Designing a minibinder against the Rhophilin-2 REM-1 domain

The target is the REM-1 domain of human Rhophilin-2: NPLAQTGRSKLQNQRAALNQQILKAVRMRTGAENLLKVATNSKVREQVRLELSFVNSDLQMLKEELEGLNISVGV

The starting binder, our first baseline, is: MSELARRFLALMNQTPEDSREDRLAYSIAFLEDVIEKLEEKIERLGGNSPELEERARALKEAREELKALQEAMQ

The two are predicted to dock like this:
């Protein structure tokens, strides 16, 4: 079934891309947390905290997307 | 792969810790992303405004912090 095989390959590519985005976000979160331990400038700290909040939101959304994709493949 | 190497990898999986160099690299990558986003925001704002001035100050400070972290890598 060409359509089924094409759809499966697309889902596998989407899953791989999501896993890579999640890994990057986890590393960014670690980097931000460590940076907050050493950063000396209050304006830099404020910007880091803002961006960290976006990283945390993105990570939650990516995890939910991946879970949704895994349910689709498993069914 | 030797038994010792297998046990070392298993220990790393149980209680994984990135090296100090890896953690510093993650902080550099994160700060590079912050700088990129500040540059994009400043480019979009245009003109003179309190928000542009605040973002420009944050960008200047972030670049100084990045340089300090990069020097610490050496």
């Amino acid at each position: 079934n060409p359509l089924a095989q094409t759809g499966r390959s697309k889902l596998q590519n989407q899953r791989a891309a999501l896993n890579q985005q999640i890994l990057k976000a986890v590393r960014m979160r670690t980097g931000a947390e460590n940076l907050l331990k050493v950063a000396t400038n209050s304006k830099v700290r404020e910007q880091v905290r803002l961006e960290l909040s976006f990283v945390n939101s993105d990570l939650q959304m990516l995890k939910e997307e991946l879970e949704g994709l895994n349910i689709s493949v498993g069914v | 792969m030797s038994e010792l190497a297998r046990r070392f990898l298993a220990l790393m999986n149980q209680t994984p810790e990135d090296s100090r160099e890896d953690r510093l690299a993650y902080s550099i990558a994160f700060l590079e992303d912050v700088i990129e986003k500040l540059e994009e925001k400043i480019e979009r704002l245009g003109g003179n405004s309190p928000e542009l001035e605040e973002r420009a100050r944050a960008l200047k400070e972030a670049r100084e912090e990045l340089k300090a972290l990069q020097e610490a890598m050496q």

All structures and binding outcomes here come from computation rather than measurement.

1. The first trial changes E to R at binder position 40, a helix 2 site with no lasting target contact. Checked in silico, this looks like an upgrade, and it becomes the baseline. R40 makes no lasting contact either, but binder K37 gains a salt bridge to target E51, and binder Y26 a hydrogen bond to target R27. The benefit is probably indirect, perhaps through altered charge or helix placement.

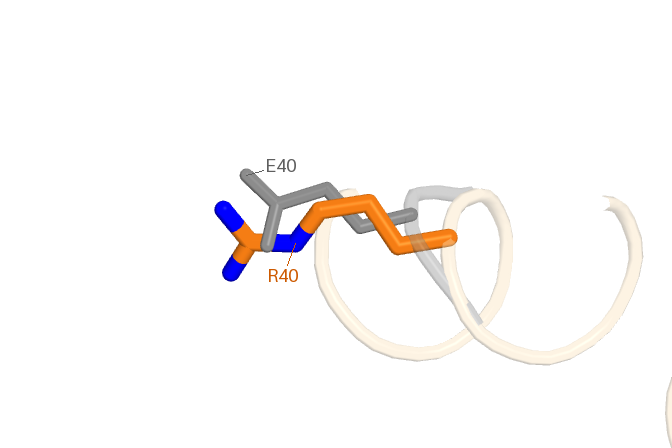
E to R at position 40, with the old side chain gray and the new one orange; target residues, blue in close-ups, are too distant to appear. Throughout, dashed lines are the polar contacts of just the one model drawn; only those that persist from model to model count as bonds in the text.

2. This trial changes F to Y at position 8 and L to I at position 31. F8, on helix 1, rests against target N34 and V38, while L31, on helix 2, grazes target L35. Following these changes, predicted binding is essentially unaltered, and the baseline stays. Y8 meets target L35 and V38, and I31 packs against L35. Both keep much of their predecessors' shape, which may explain the tolerance.

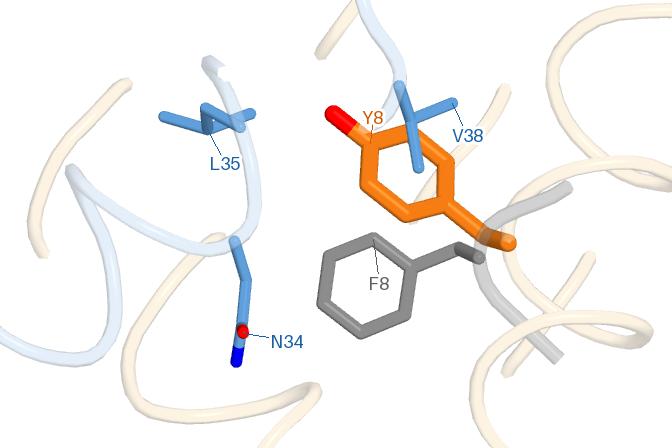
F to Y at position 8, with target N34, L35 and V38.

3. On helix 2, we change Y to D at position 26 and D to A at position 33. Y26 lies against target R27 and T30, hydrogen bonding to R27; D33 touches target M28 and sits near the negative E51. After these changes, the binder is predicted to hold on far more tightly than the baseline, and both are kept. D26 contacts target R27, while A33 only brushes M28 and E51. Placing an acid beside arginine and removing one beside glutamate could both help, and this trial cannot separate them.

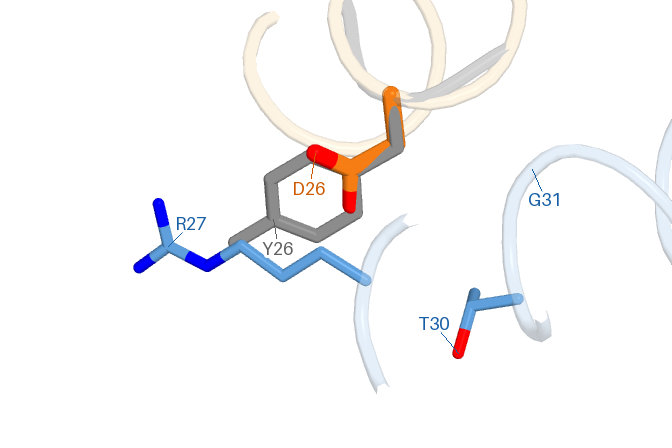
Y to D at position 26, with target R27, T30 and G31.

4. The changes are L to N at position 38 and E to Y at position 54. L38, on helix 2, touches target Q47; E54, on helix 3, forms a salt bridge with target K43 but lies near the like-charged E46. The binder bearing both is expected to stick about as well as the baseline, which stands. N38 hydrogen bonds to target Q47, and Y54 to E46 and Q47. These bonds may merely offset the lost salt bridge and leucine packing.

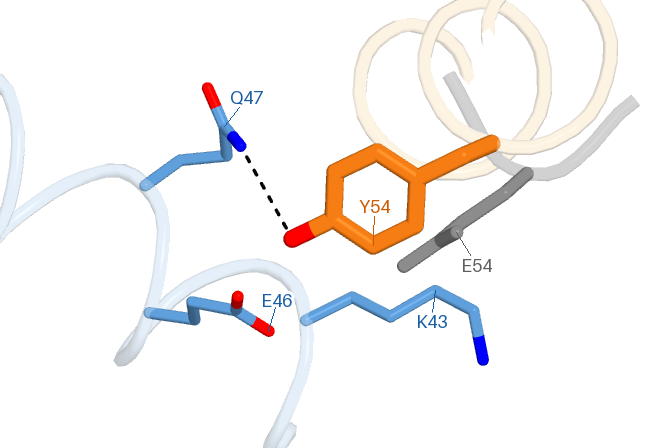
E to Y at position 54, with target K43, E46 and Q47.

5. Here we change S to N at position 27 and E to Q at position 61. S27, on helix 2, hydrogen bonds to the backbone of target G31 and nestles against G31 and L35; E61, on helix 3, touches target N41. The sequence containing both is predicted to bind far more loosely and is dropped. No reliable bound arrangement emerges. Glycine lets a neighboring helix approach closely, so asparagine may be too bulky there, though Q61 could also contribute.

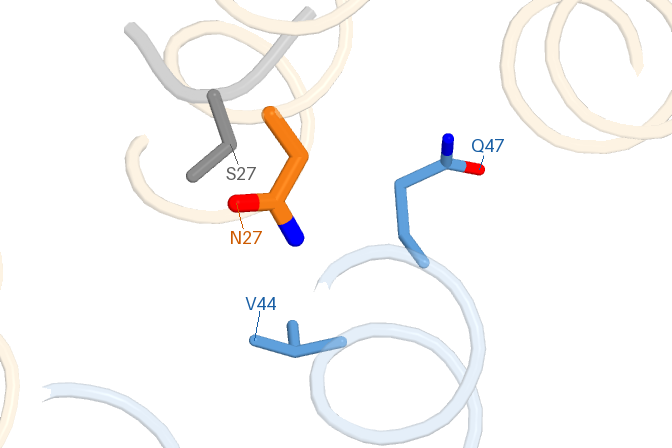
S to N at position 27, with the old binder overlaid on the new pose and target V44 and Q47 shown.

6. This trial changes F to N at position 30. The helix 2 phenylalanine lies among target M28, G31, A32, L35, V48, E51 and L52. Checked in silico, this looks like a large downgrade, so F30 stays. N30 hydrogen bonds to the backbone of target M28 but no longer reaches V48, E51 or L52, and binder L4 and F8 lose target V38. A small polar group apparently cannot replace a ring filling a largely hydrophobic groove between the target's helices.

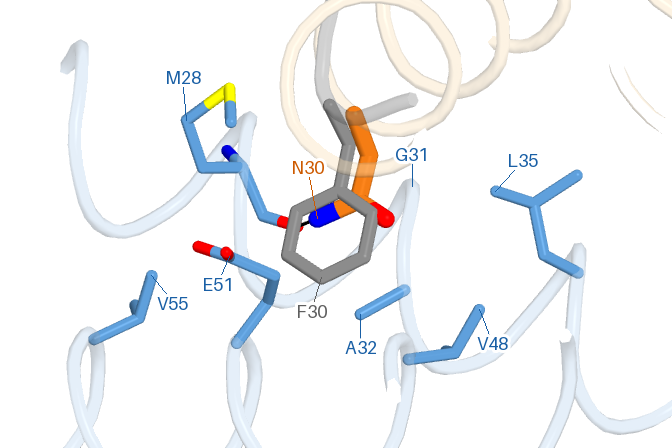
F to N at position 30, with target residues including M28, G31, L35 and V48.

7. We change L to Q at position 4 and K to W at position 41. L4, on helix 1, packs against target V38; K41, on helix 2, skims target L50. Following these changes, computed binding is greatly reduced, and neither is kept. Q4 has no lasting contact, W41 only grazes target Q47, and binder R7 and F8 also lose target V38. A polar residue may loosen helix 1 from this valine, although the bulky tryptophan could share the blame.

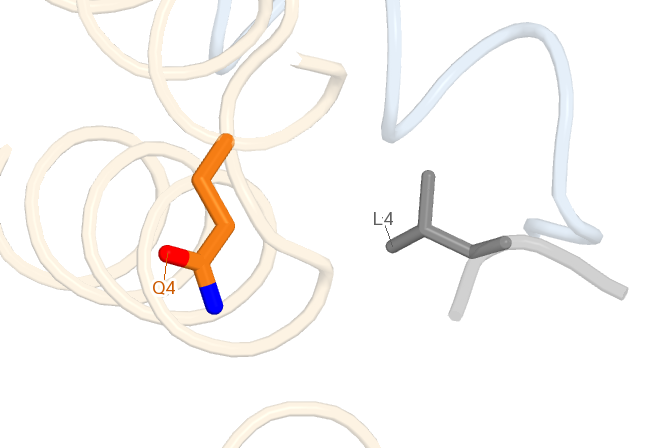
L to Q at position 4, with the old binder overlaid on the new pose and no target residue near enough to draw.

8. The changes are M to T at position 12 and D to Y at position 26. M12, on helix 1, has no persistent target partner, while D26 touches target R27. After these changes, the modelled binder holds on more loosely than the baseline, which is retained. Y26 recovers its contacts with target R27 and T30, and T12 stays off the interface. Since A33 is still present, this suggests that aspartate at 26 helps in its own right, though T12 clouds the comparison.

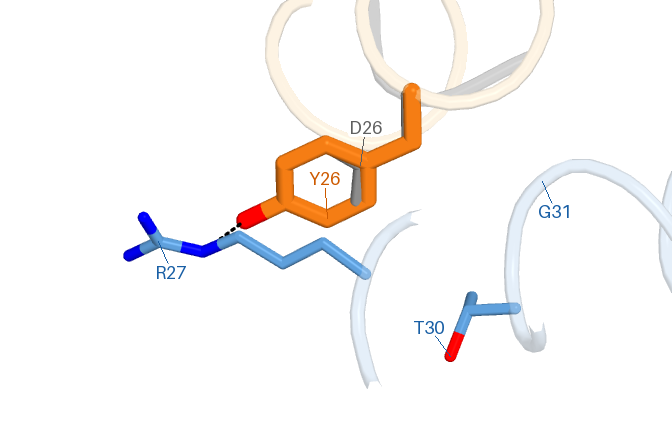
D to Y at position 26, with target R27, T30 and G31.

9. This trial changes M to N at position 12 and E to L at position 61. M12 makes no regular contact, and E61 rests on target N41. The binder bearing both is predicted to stick about as well as the baseline, so neither is adopted. N12 brushes target V26, R29 and T30, and L61 meets target K43. Binder L4 leaves target V38 for I22, K63 and L66, suggesting a different placement. The contacts do not explain the even outcome.

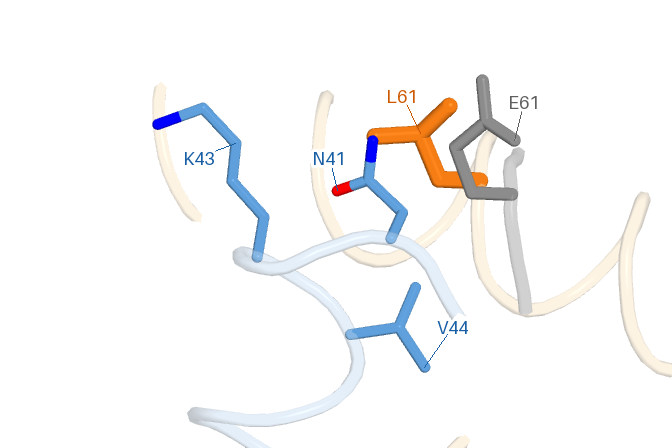
E to L at position 61, with target N41, K43 and V44.

10. On helix 2, we change R to Y at position 23 and F to M at position 30. R23 lightly touches target T30 and N34, and F30 fills the groove. The sequence containing both binds with roughly unchanged predicted tightness, and the baseline stays. M30 keeps target M28, G31, A32, L35 and E51, Y23 hydrogen bonds through its backbone to target N34, and binder D26 gains a salt bridge to target R27. Methionine plausibly preserves hydrophobic burial that asparagine cannot, though the other gains may mask a cost.

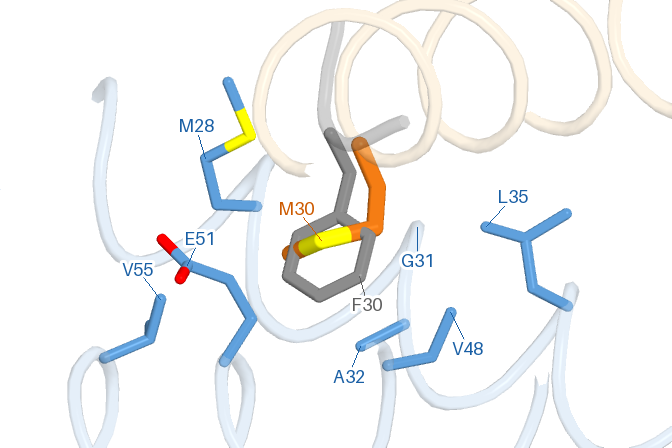
F to M at position 30, with target residues including M28, A32, L35 and E51.

11. The changes are M to L at position 12 and L to V at position 31. M12 lacks a stable contact, and L31 just reaches target L35 and V44. Checked in silico, the pair looks like a large downgrade and is discarded. No dependable complex is predicted, so contacts offer no explanation. Valine is shorter than the isoleucine tolerated in trial 2 and favors helices less, so the binder's own structure may suffer, but L12 cannot be excluded.

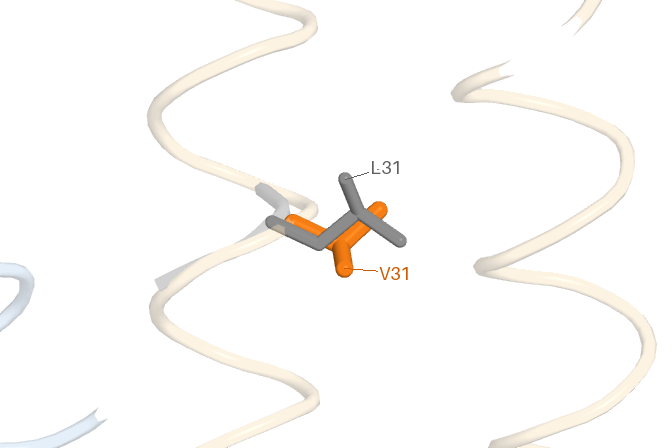
L to V at position 31, with the old binder overlaid on the new pose and no target residue near enough to draw.

12. Here we change K to R at position 37. This helix 2 lysine lies against target E51 and forms a salt bridge with it. Following the change, predicted binding is enhanced, and R37 joins the baseline. It keeps the bridge and also reaches target F54, while binder V34 gains packing with target Q47 and V48. Arginine's longer reach and flat guanidinium group probably suit a site where an acid adjoins an aromatic ring.

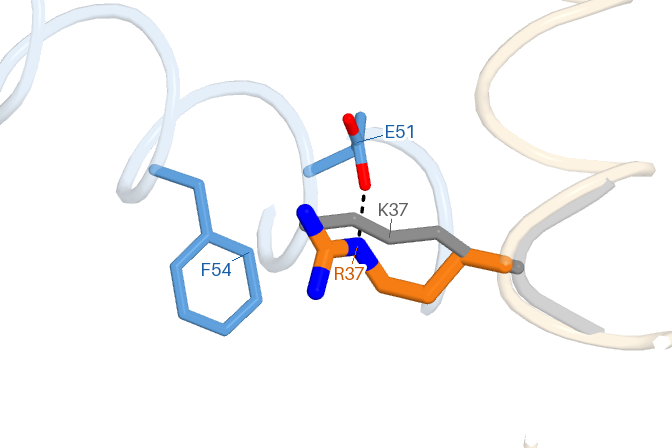
K to R at position 37, with target E51 and F54.

13. This trial changes S to I at position 27 and F to R at position 30. S27 bonds to the backbone of target G31, and F30 spans the groove, now reaching target V55 too. After these changes, the binder is expected to hold on far more loosely than the baseline, and both are rejected. Its placement is too uncertain to assign contacts. Likely problems are a branched side chain unable to make serine's hydrogen bond and a charge in a hydrophobic site.

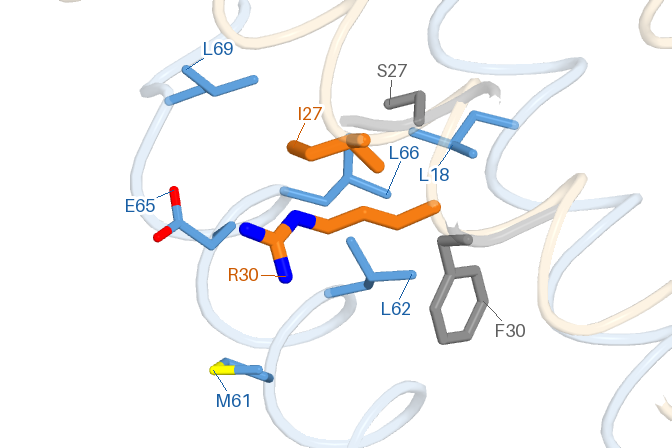
S to I at position 27 and F to R at position 30, with the old binder overlaid on the new pose and target residues including L18, M61, L62 and E65.

14. We change S to M at position 27 and E to S at position 65. S27 sits against target G31 and L35; E65, on helix 3, touches target T40 and V44 and hydrogen bonds to the N41 backbone. The binder bearing both is predicted to stick worse than the baseline, which stands. M27 lies against target G31, N34 and L35, and S65 only grazes V44. Each change gives up a hydrogen bond to the target backbone, which the new packing apparently does not repay.

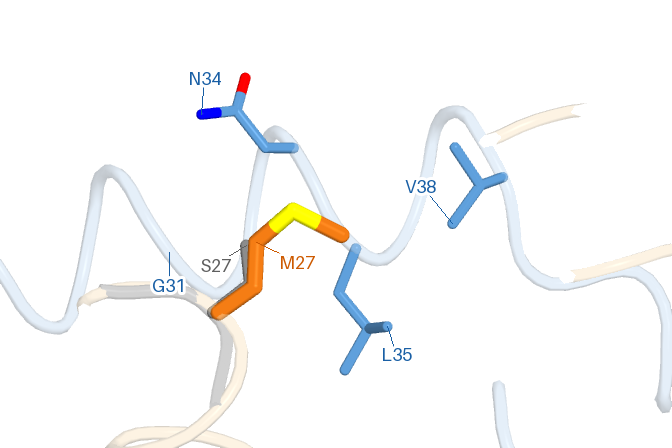
S to M at position 27, with target G31, N34, L35 and V38.

15. The changes are L to V at position 11 and L to H at position 38. L11, on helix 1, covers target N34, K37 and V38, while L38 meets target Q47. The sequence containing both is computed to bind far more loosely and is set aside. V11 retains only target V38, H38 merely skims target E51, and binder S27 loses its packing against target G31. Reduced hydrophobic coverage at either site may unsettle the wider interface.

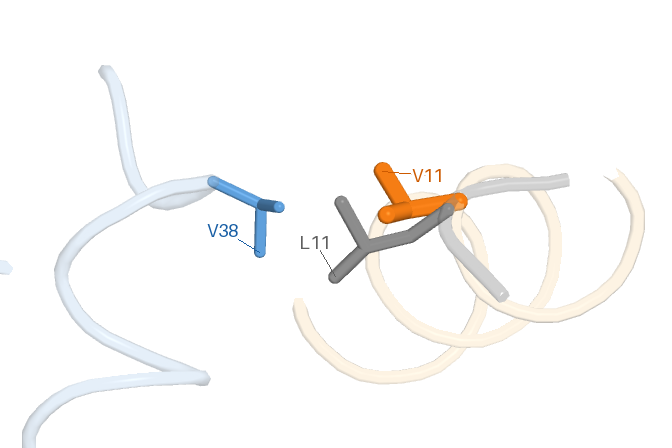
L to V at position 11, with the old binder overlaid on the new pose and target V38 shown.

16. On helix 1, we change R to L at position 7 and F to W at position 8. Both old residues touch target V38, and F8 also meets target N34. Checked in silico, this looks like a large downgrade, and the baseline remains. The prediction yields no trustworthy binding position. Tryptophan may be too large where tyrosine is tolerated, or leucine may lack the reach and polarity of arginine.

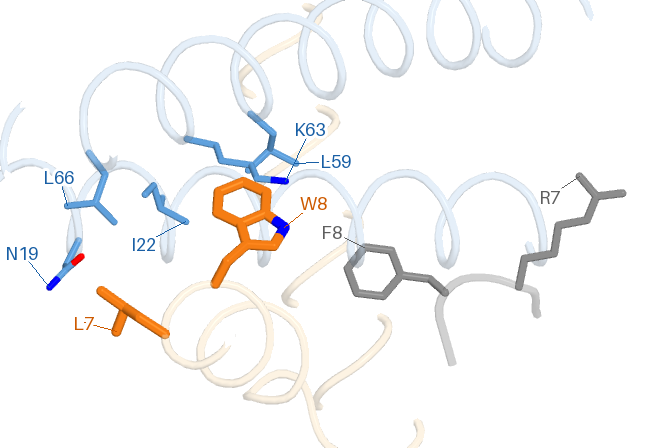
R to L at position 7 and F to W at position 8, with the old binder overlaid on the new pose and target residues including I22, K63 and L66.

17. This trial changes L to K at position 9 and L to I at position 38. L9, on helix 1, has no lasting target contact, and L38 rests on target Q47. Following these changes, predicted binding is enhanced, and both are kept. K9 stays off the interface and I38 still meets Q47. Binder R7 gains hydrogen bonds to the backbone of target K37 and V38, and binder F8 reaches target L35, although binder V34 loses target Q47 and V48. Helix 1 may seat better, but neither change can be credited alone.

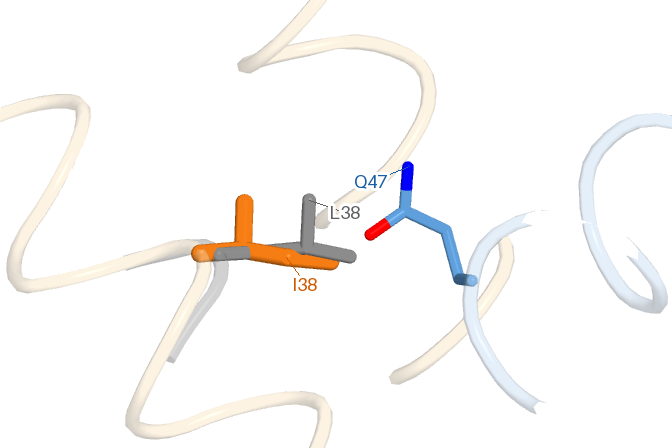
L to I at position 38, with target Q47.

The best design carries K9, D26, A33, R37, I38 and R40, and is predicted to bind far better than the start: MSELARRFKALMNQTPEDSREDRLADSIAFLEAVIERIERKIERLGGNSPELEERARALKEAREELKALQEAMQ

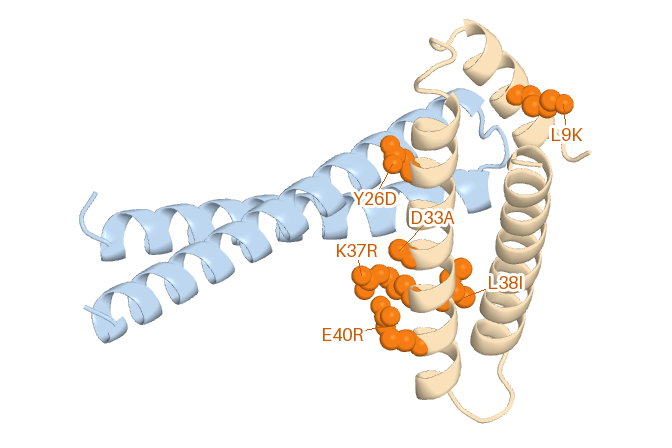
The whole final complex, with the target pale blue, the binder pale orange and side chains that differ from the start as orange spheres.

The predictions favor an interface centered on binder helix 2, with a large hydrophobic residue at position 30 in the groove lined by target M28, L35, V48 and L52. Phenylalanine suits it, and methionine is tolerated alongside Y23. Position 27 appears to prefer a small serine that bonds to the backbone of target G31, although every larger replacement comes paired with another change.

Around this center, the predictions favor complementary charge: arginine at 37 facing target E51 and F54, and aspartate at 26 facing target R27 together with a neutral alanine at 33. Binder position 38 accommodates isoleucine or leucine against target Q47. On helix 1, L4, R7, F8 and L11 surround target V38 with hydrophobic packing and bonds to its backbone. Positive residues outside the interface, R40 and possibly K9, may help indirectly.

The changes to avoid, on these predictions, are polar or charged residues at binder position 30, and probably added bulk at 27, an acid beside target E51 and substitutions that thin or crowd the packing around target V38.